The binder covers a mixed surface on its target, a DUF551 domain-containing protein from Enterobacterales. Strands supply aliphatic side chains, while the surrounding loops add aromatic rings, prolines and acidic groups.

Target sequence: MLDSSADGWISCQNQLPAPEQWVLVYSSYGDMKVCFLSQRREWDDGDFYNDVHGVTHWMPLPPVPRESTNEPWQHGAKED

Starting minibinder, 86 residues: MSKKKKKKLKRLKKRKRKEKEALRLAKKALKRAKNPKMRKYLITIIAILQGKEELMKEFNRMMGGHPFNHGAMIWWTTVNFKKLLQ

Backbone model:
């Protein structure tokens, strides 16, 4: 049994991202863009006009790529 | 002064503060990064933050085609490299 969407999109009716978290959104206009949900529950793309309308779904932005040796951040670092 | 102009000034100050932090983090991370791909990300981020806005398209390609803008890149840099401030 699946508790979330199988395609990775999260419906805004089921869950909203944490405030100030930048995410990829999908709009009812069929557009995808990045923005965040403000503390006032307004979708904001960081531009001065900040009118983002019609958001229905969202997903997290990609993490730092894990493809490296001697890269210590989010992976176990290898000793030289 | 209008409410809209006051709100814009507040947003500009917040953006400049976050931009400064992201630049400092990216430079610190670059000093430690040995992986060529990670170094390329960081060099590109630093260049964009220092005024080379045309490189945003290249950054988006490196991020799998996701349509990052300036604010998203600042946030992404901060979240992923914040530990370097500890």
């Amino acid at each position: 049994m699946l508790d979330s969407s199988a395609d990775g999109w999260i419906s805004c009716q089921n869950q909203l991202p944490a405030p100030e978290q930048w995410v990829l959104v999908y709009s009812s206009y069929g557009d995808m863009k990045v923005c965040f949900l403000s503390q006032r529950r307004e979708w904001d793309d960081g531009d001065f006009y900040n009118d983002v309308h019609g958001v229905t779904h969202w997903m997290p932005l990609p993490p730092v790529p894990r493809e490296s040796t001697n890269e210590p951040w989010q992976h176990g670092a290898k000793e030289d | 002064m209008s409410k809209k102009k006051k709100k814009k000034l507040k947003r500009l100050k917040k953006r400049k503060r976050k931009e400064k932090e992201a630049l400092r983090l990216a430079k610190k991370a670059l000093k430690r990064a040995k992986n060529p791909k990670m170094r390329k990300y960081l060099i590109t981020i630093i260049a964009i933050l220092q005024g080379k806005e045309e490189l945003m398209k290249e950054f988006n390609r490196m991020m799998g085609g996701h349509p990052f803008n300036h604010g998203a890149m600042i946030w992404w840099t901060t979240v992923n490299f914040k530990k370097l401030l500890q």

Every structure here is computed, and every verdict on binding comes from a predicted rating of the interface, not a measurement. Each mutant is compared with the parent sequence, meaning the best design so far, and its substitutions are carried forward only where stated. Residues are the binder's unless assigned to the target.

## Mutant 1: positions 14 and 81

The pair p.Lys14Arg and p.Phe81Ile is predicted to be strongly unfavorable. Lys14 in helix 1 has no steady partner, whereas Phe81 in helix 4 rests against target Trp73. The mutant cannot be placed confidently on the target, so a cost from losing that aromatic pairing is only an inference.

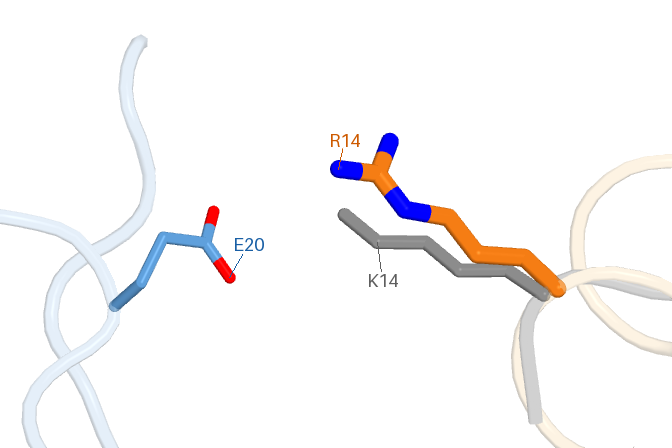
The p.Lys14Arg site near target Glu20, overlaid on the parent's pose, with the old side chain gray, the new one orange and the target blue. Each close-up shows one of several predicted models, with close polar atoms joined by dashes; the text counts only contacts that most of the models share.

## Mutant 2: positions 33 and 72

Against the target, the form with p.Ala33Ser and p.Ala72Gly is predicted to perform far worse than the parent sequence. Loop residue Ala33 only grazes target Glu71, but Ala72 in helix 4 sits against target Trp22 and Val34. No reliable complex emerges, perhaps because glycine removes a packing methyl group and loosens the helix.

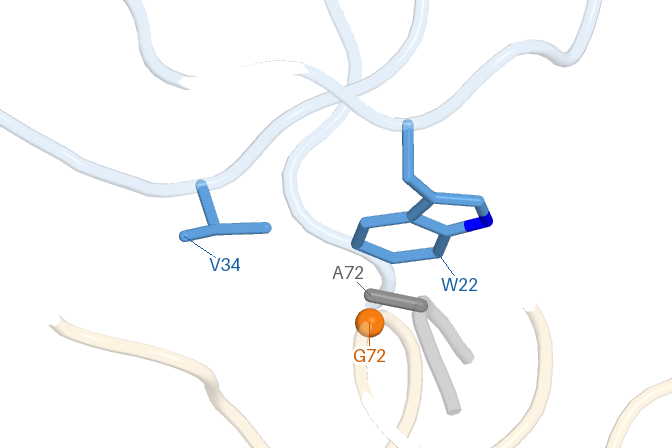
The p.Ala72Gly site with target Trp22 and Val34.

## Mutant 3: positions 67 and 80

With p.Pro67Leu and p.Asn80Leu, the modelled interaction suffers greatly. Pro67 lies on target Leu24 and Val34, and Asn80 in helix 4 meets target Val64. The new contacts are uncertain, but proline restricts the backbone and may hold its loop in a shape that leucine cannot maintain.

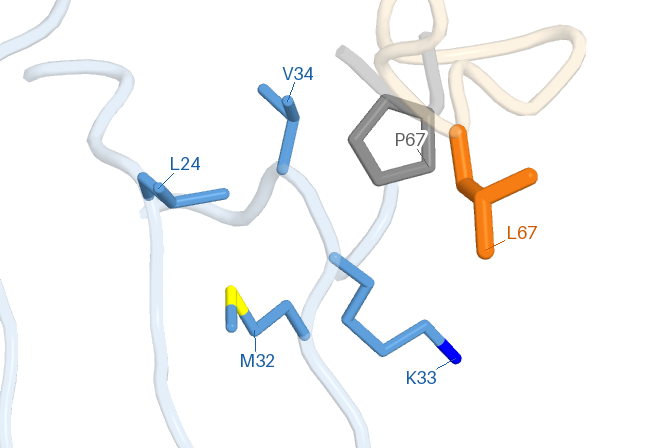
The p.Pro67Leu site with target Leu24, Met32 and Val34.

## Mutant 4: positions 33 and 81

Combining p.Ala33Val with p.Phe81Ile is computed to be unfavorable. The ring facing target Trp73 is again removed, and again no dependable pose results. The shared isoleucine is a suspect in both this loss and the larger one of mutant 1, although it is never tested alone.

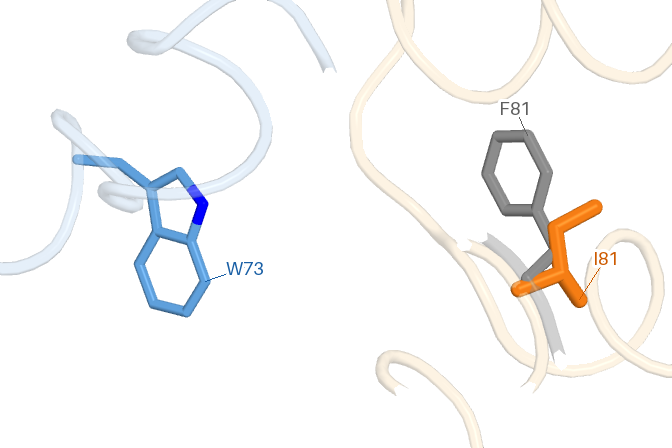
The p.Phe81Ile site with target Trp73.

## Mutant 5: positions 66 and 69

The form carrying p.His66Phe and p.Asn69Pro is expected to perform far worse than the parent sequence. In the parent's loop, His66 touches target Pro62, while Asn69 contacts target Trp22 and Val34 and hydrogen-bonds to the backbone of target Asp45. Proline cannot donate a hydrogen bond, which may help explain why the mutant finds no convincing placement.

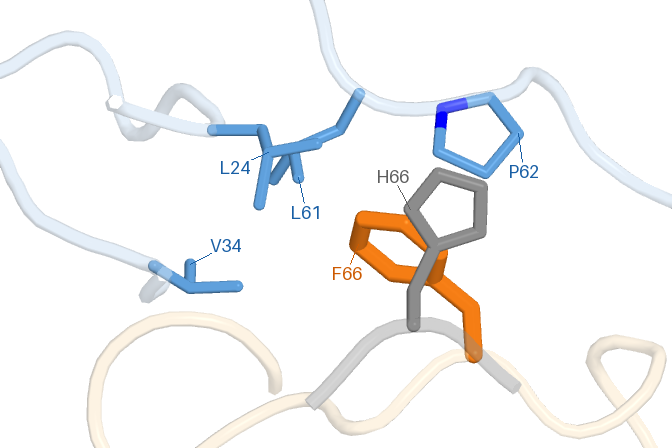
The p.His66Phe site with target Leu24, Val34, Leu61 and Pro62.

## Mutant 6: positions 11 and 32

The predicted interaction suffers badly with p.Arg11Asn and p.Arg32Ile, both in helix 1. Arg11 forms a salt bridge with target Asp44 and a hydrogen bond to the backbone of target Asp47, while Arg32 leans on target Trp73. The mutant's pose is unresolved, but short, neutral asparagine cannot reproduce that salt bridge.

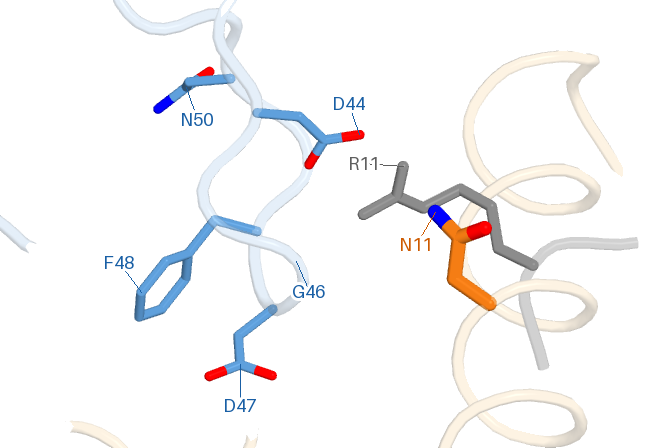
The p.Arg11Asn site with target Asp44, Asp47 and Asn50.

## Mutant 7: positions 34 and 68

Together, p.Lys34Gln and p.Phe68Arg are predicted to be highly unfavorable. Both sites lie in loops, where Lys34 pairs with target Asp80 and Phe68 covers target Leu61 and Pro62. With no trustworthy model of the complex, either the lost salt bridge or a charge on a nonpolar patch could be responsible.

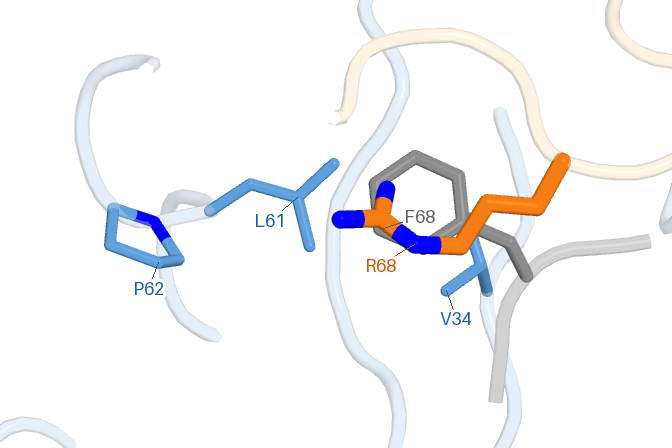
The p.Phe68Arg site with target Val34, Leu61 and Pro62.

## Mutant 8: position 40

Against the target, the p.Lys40Arg form is predicted to perform better than the parent sequence. Neither side chain at this helix 2 position touches the target consistently, so the contacts do not explain the gain. This mutant becomes the parent sequence, and its model supplies the next comparisons.

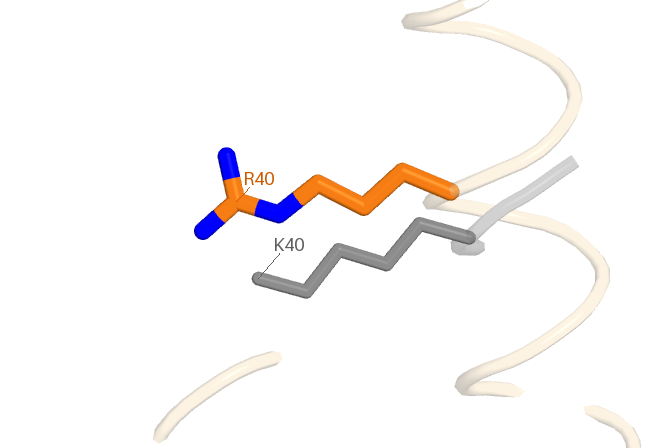
The p.Lys40Arg site, with no target residue close enough to draw.

## Mutant 9: positions 66 and 69

With p.His66Arg and p.Asn69His, the computed interaction suffers severely, and the binder's position becomes uncertain. Arginine brings charge to the site facing target Pro62, and histidine may not match the geometry of asparagine's hydrogen bond to target Asp45. Their effects cannot be separated.

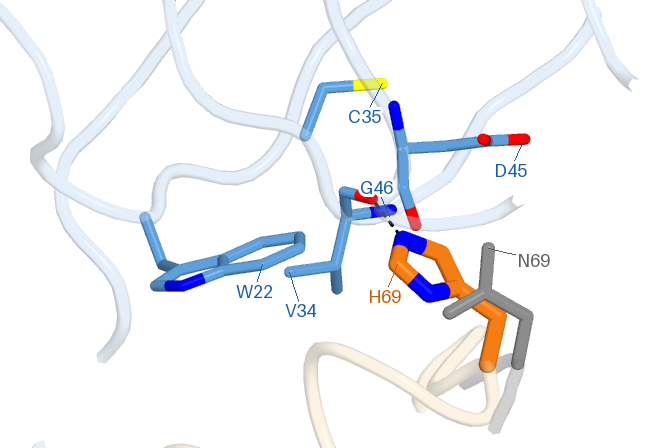
The p.Asn69His site with target Trp22, Val34 and Asp45.

## Mutant 10: positions 35 and 71

Pairing p.Asn35Ser with p.Gly71Asn is strongly unfavorable in the prediction. In the parent sequence, loop residue Asn35 hydrogen-bonds with target Glu67 and Glu71, and Gly71 in helix 4 just brushes target Trp22. A side chain at position 71 might crowd that ring, though there is no reliable pose to confirm it.

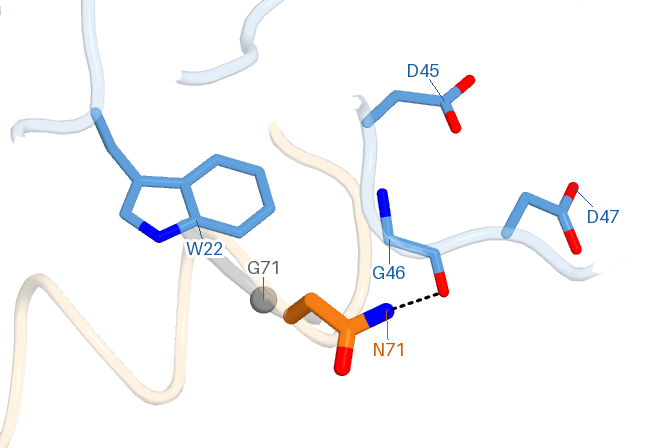
The p.Gly71Asn site with target Trp22, Asp45, Gly46 and Asp47.

## Mutant 11: position 76

The p.Trp76Leu form is predicted to perform far worse than the parent sequence. Trp76 in helix 4 lies against target Val64 and hydrogen-bonds to the backbone of target Pro62. This substitution alone removes confidence in the pose, probably because leucine has neither the broad face nor the NH donor of an indole.

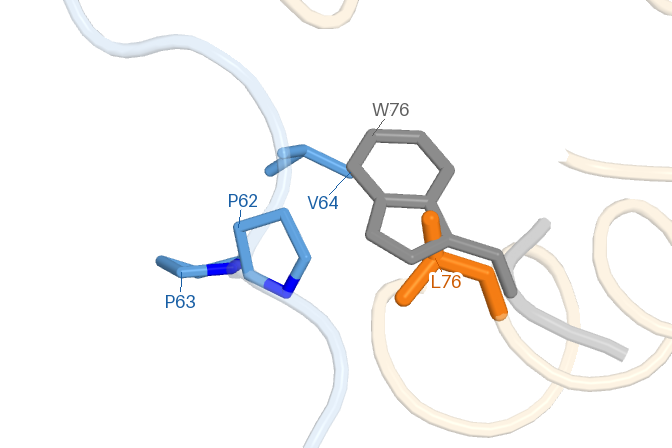
The p.Trp76Leu site with target Pro62, Pro63 and Val64.

## Mutant 12: positions 72 and 75

The modelled interaction suffers heavily with p.Ala72Phe and p.Trp75Ile. Ala72 fits against target Trp22 and Val34, and Trp75, one helical turn along, meets target Gln21 and Trp22. No clear arrangement is found for the mutant: phenylalanine may overfill one site while isoleucine underfills the other.

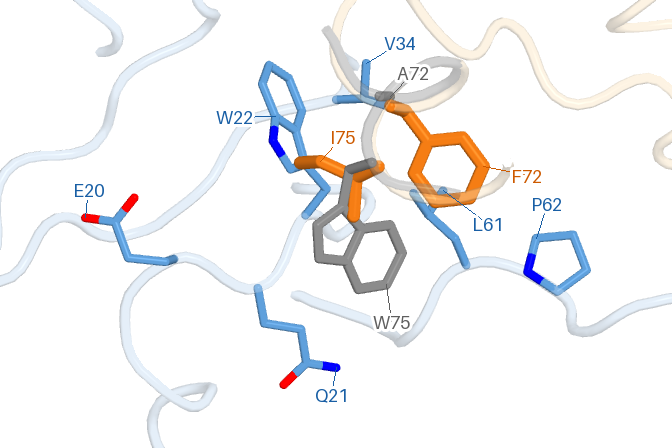
The p.Ala72Phe and p.Trp75Ile sites, overlaid on the parent's pose, with target Gln21, Trp22 and Val34.

## Mutant 13: positions 37 and 41

In helix 2, p.Lys37Tyr with p.Tyr41His is computed to be very unfavorable. Lys37 makes a salt bridge to target Glu67, and Tyr41 rests on target Pro65. The new contacts cannot be read with confidence, but losing the charge or offering proline a smaller, more polar ring could each be costly.

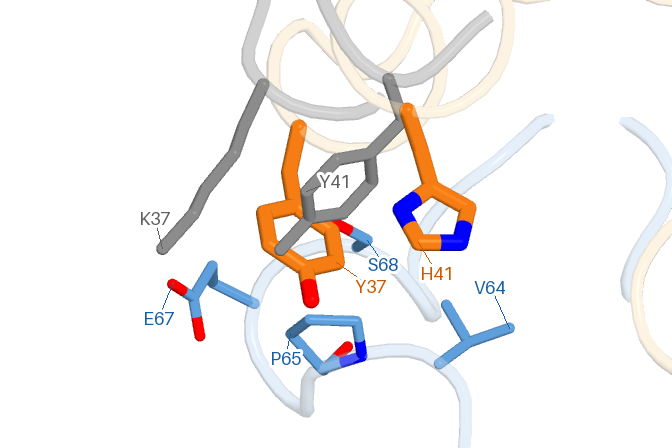
The p.Lys37Tyr and p.Tyr41His sites, overlaid on the parent's pose, with target Pro65 and Glu67.

## Mutant 14: positions 35 and 41

The form with p.Asn35Ser and p.Tyr41Phe is expected to perform far better than the parent sequence. Ser35 gives up the hydrogen bonds to target Glu67 and Glu71, while Phe41 stays on target Pro65. Met63 now joins it there, and Arg11 loses its bond to the backbone of target Asp47.

A more nonpolar setting for the proline may outweigh the lost bonds, though neither substitution is isolated. Serine's presence here also points suspicion toward p.Gly71Asn in mutant 10. Ser35 and Phe41 are both carried forward.

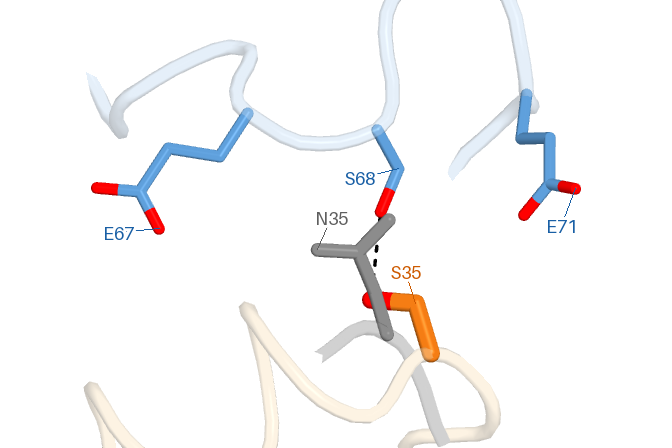
The p.Asn35Ser site with target Glu67, Ser68 and Glu71.

## Mutant 15: positions 8 and 32

With p.Lys8Arg and p.Arg32Leu in helix 1, the predicted interaction suffers greatly. Lys8 touches target Phe48 and Tyr49, but Arg8 keeps only the former, and Arg11 loses its own contact with target Phe48. Leu32 reaches target Trp73, where Arg32 now has no steady contact, and Lys34 and Ser35 gain hydrogen bonds to target Glu71. These exchanges do not readily explain so large a loss, and added contacts evidently need not improve a design.

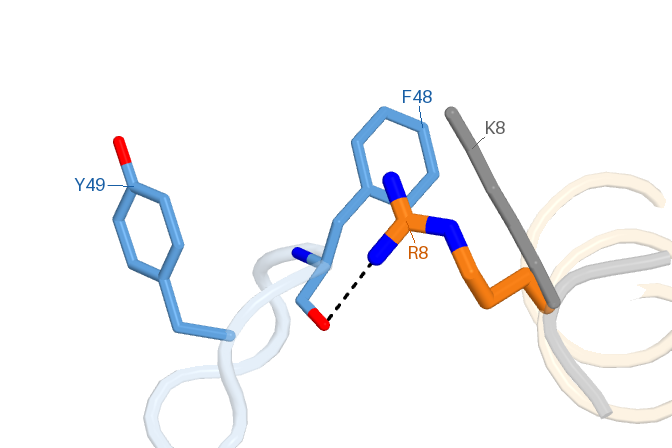
The p.Lys8Arg site with target Phe48 and Tyr49.

## Mutant 16: positions 66 and 81

The pair p.His66Val and p.Phe81Met is predicted to be favorable. Val66 keeps histidine's contacts with target Leu24 and Pro62, and Met81, like Phe81 in this parent, only skims target Val64. Asn69 gains a hydrogen bond to the backbone of target Val34, and Trp76 reaches target Leu61. Compact valine may let the loop settle more closely, although methionine could also contribute. Both substitutions enter the parent sequence.

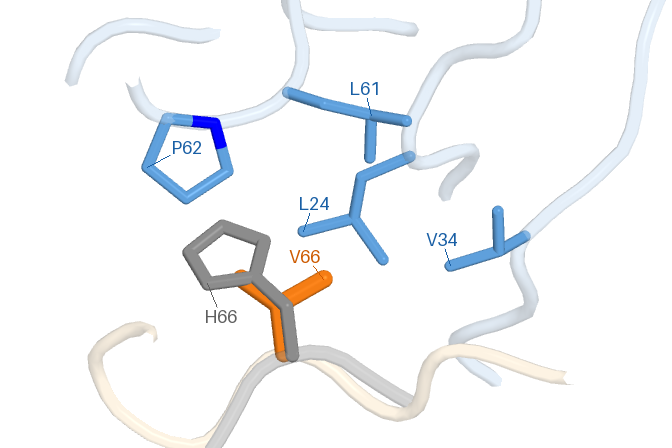
The p.His66Val site with target Leu24, Val34, Leu61 and Pro62.

## Mutant 17: positions 8 and 12

The form with p.Lys8Val and p.Leu12Val is predicted to perform on a par with the parent sequence. Val8 retains target Phe48 and adds target Tyr49, while Val12 gains a contact with target Phe48 that Leu12 lacks in this parent. Ser35 and Met38 also meet target Glu67. The extra packing brings no clear advantage, so the parent sequence stands.

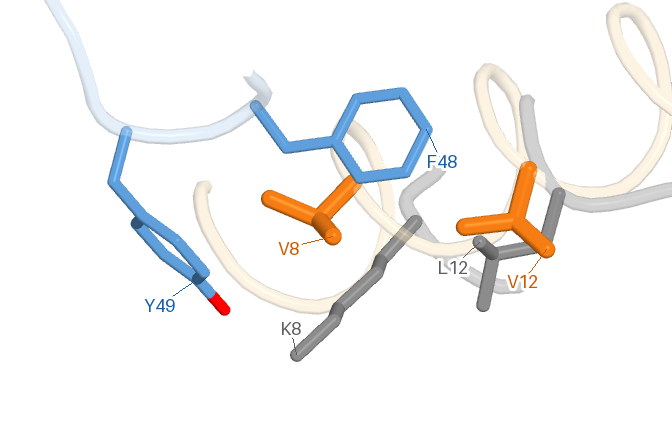
The p.Lys8Val and p.Leu12Val sites with target Phe48 and Tyr49.

## Mutant 18: positions 34 and 75

The computed interaction suffers sharply with p.Lys34Arg and p.Trp75Leu. Lys34 has no regular partner in this parent, whereas Trp75 spans target Gln21, Trp22 and Leu61. The mutant cannot be positioned reliably. Since arginine preserves the charge, the loss of the large ring is the likelier cause.

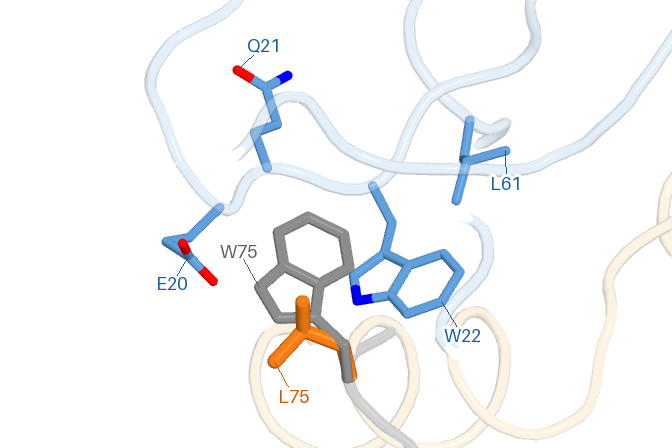
The p.Trp75Leu site, overlaid on the parent's pose, with target Gln21, Trp22 and Leu61.

## What the predictions favor

The best design is mutant 16, which carries p.Asn35Ser, p.Lys40Arg, p.Tyr41Phe, p.His66Val and p.Phe81Met. Its interface is confidently modelled and predicted to be far better than that of the start.

Final sequence: MSKKKKKKLKRLKKRKRKEKEALRLAKKALKRAKSPKMRRFLITIIAILQGKEELMKEFNRMMGGVPFNHGAMIWWTTVNMKKLLQ

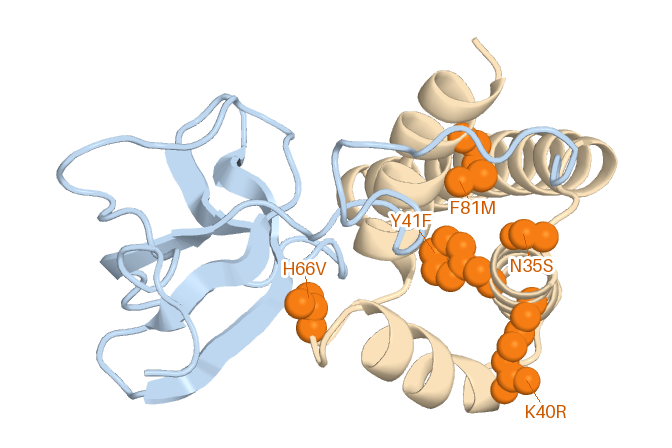
The final complex, with the target pale blue, the binder pale orange and the side chains that differ from the start as orange spheres.

The predictions favor a largely nonpolar interface carried by helix 4 and the loop before it. Against target Trp22, Leu24, Val34 and Leu61 to Val64, they prefer large aromatics at binder positions 68, 75 and 76, small residues at 71 and 72, compact Val66 and Pro67, and Asn69 to hydrogen-bond with the target backbone. Of these, only Trp76 is tested alone, and the rest are inferred from paired substitutions.

Around this center, the favored design sets nonpolar Phe41 and Met63 on target Pro65 and positive Arg11 beside target Asp44. It also keeps Arg40, whose benefit has no evident contact behind it. The predictions argue against shrinking either tryptophan, changing the size of Gly71 or Ala72, replacing Pro67 or Asn69, or putting charge at positions 66 and 68.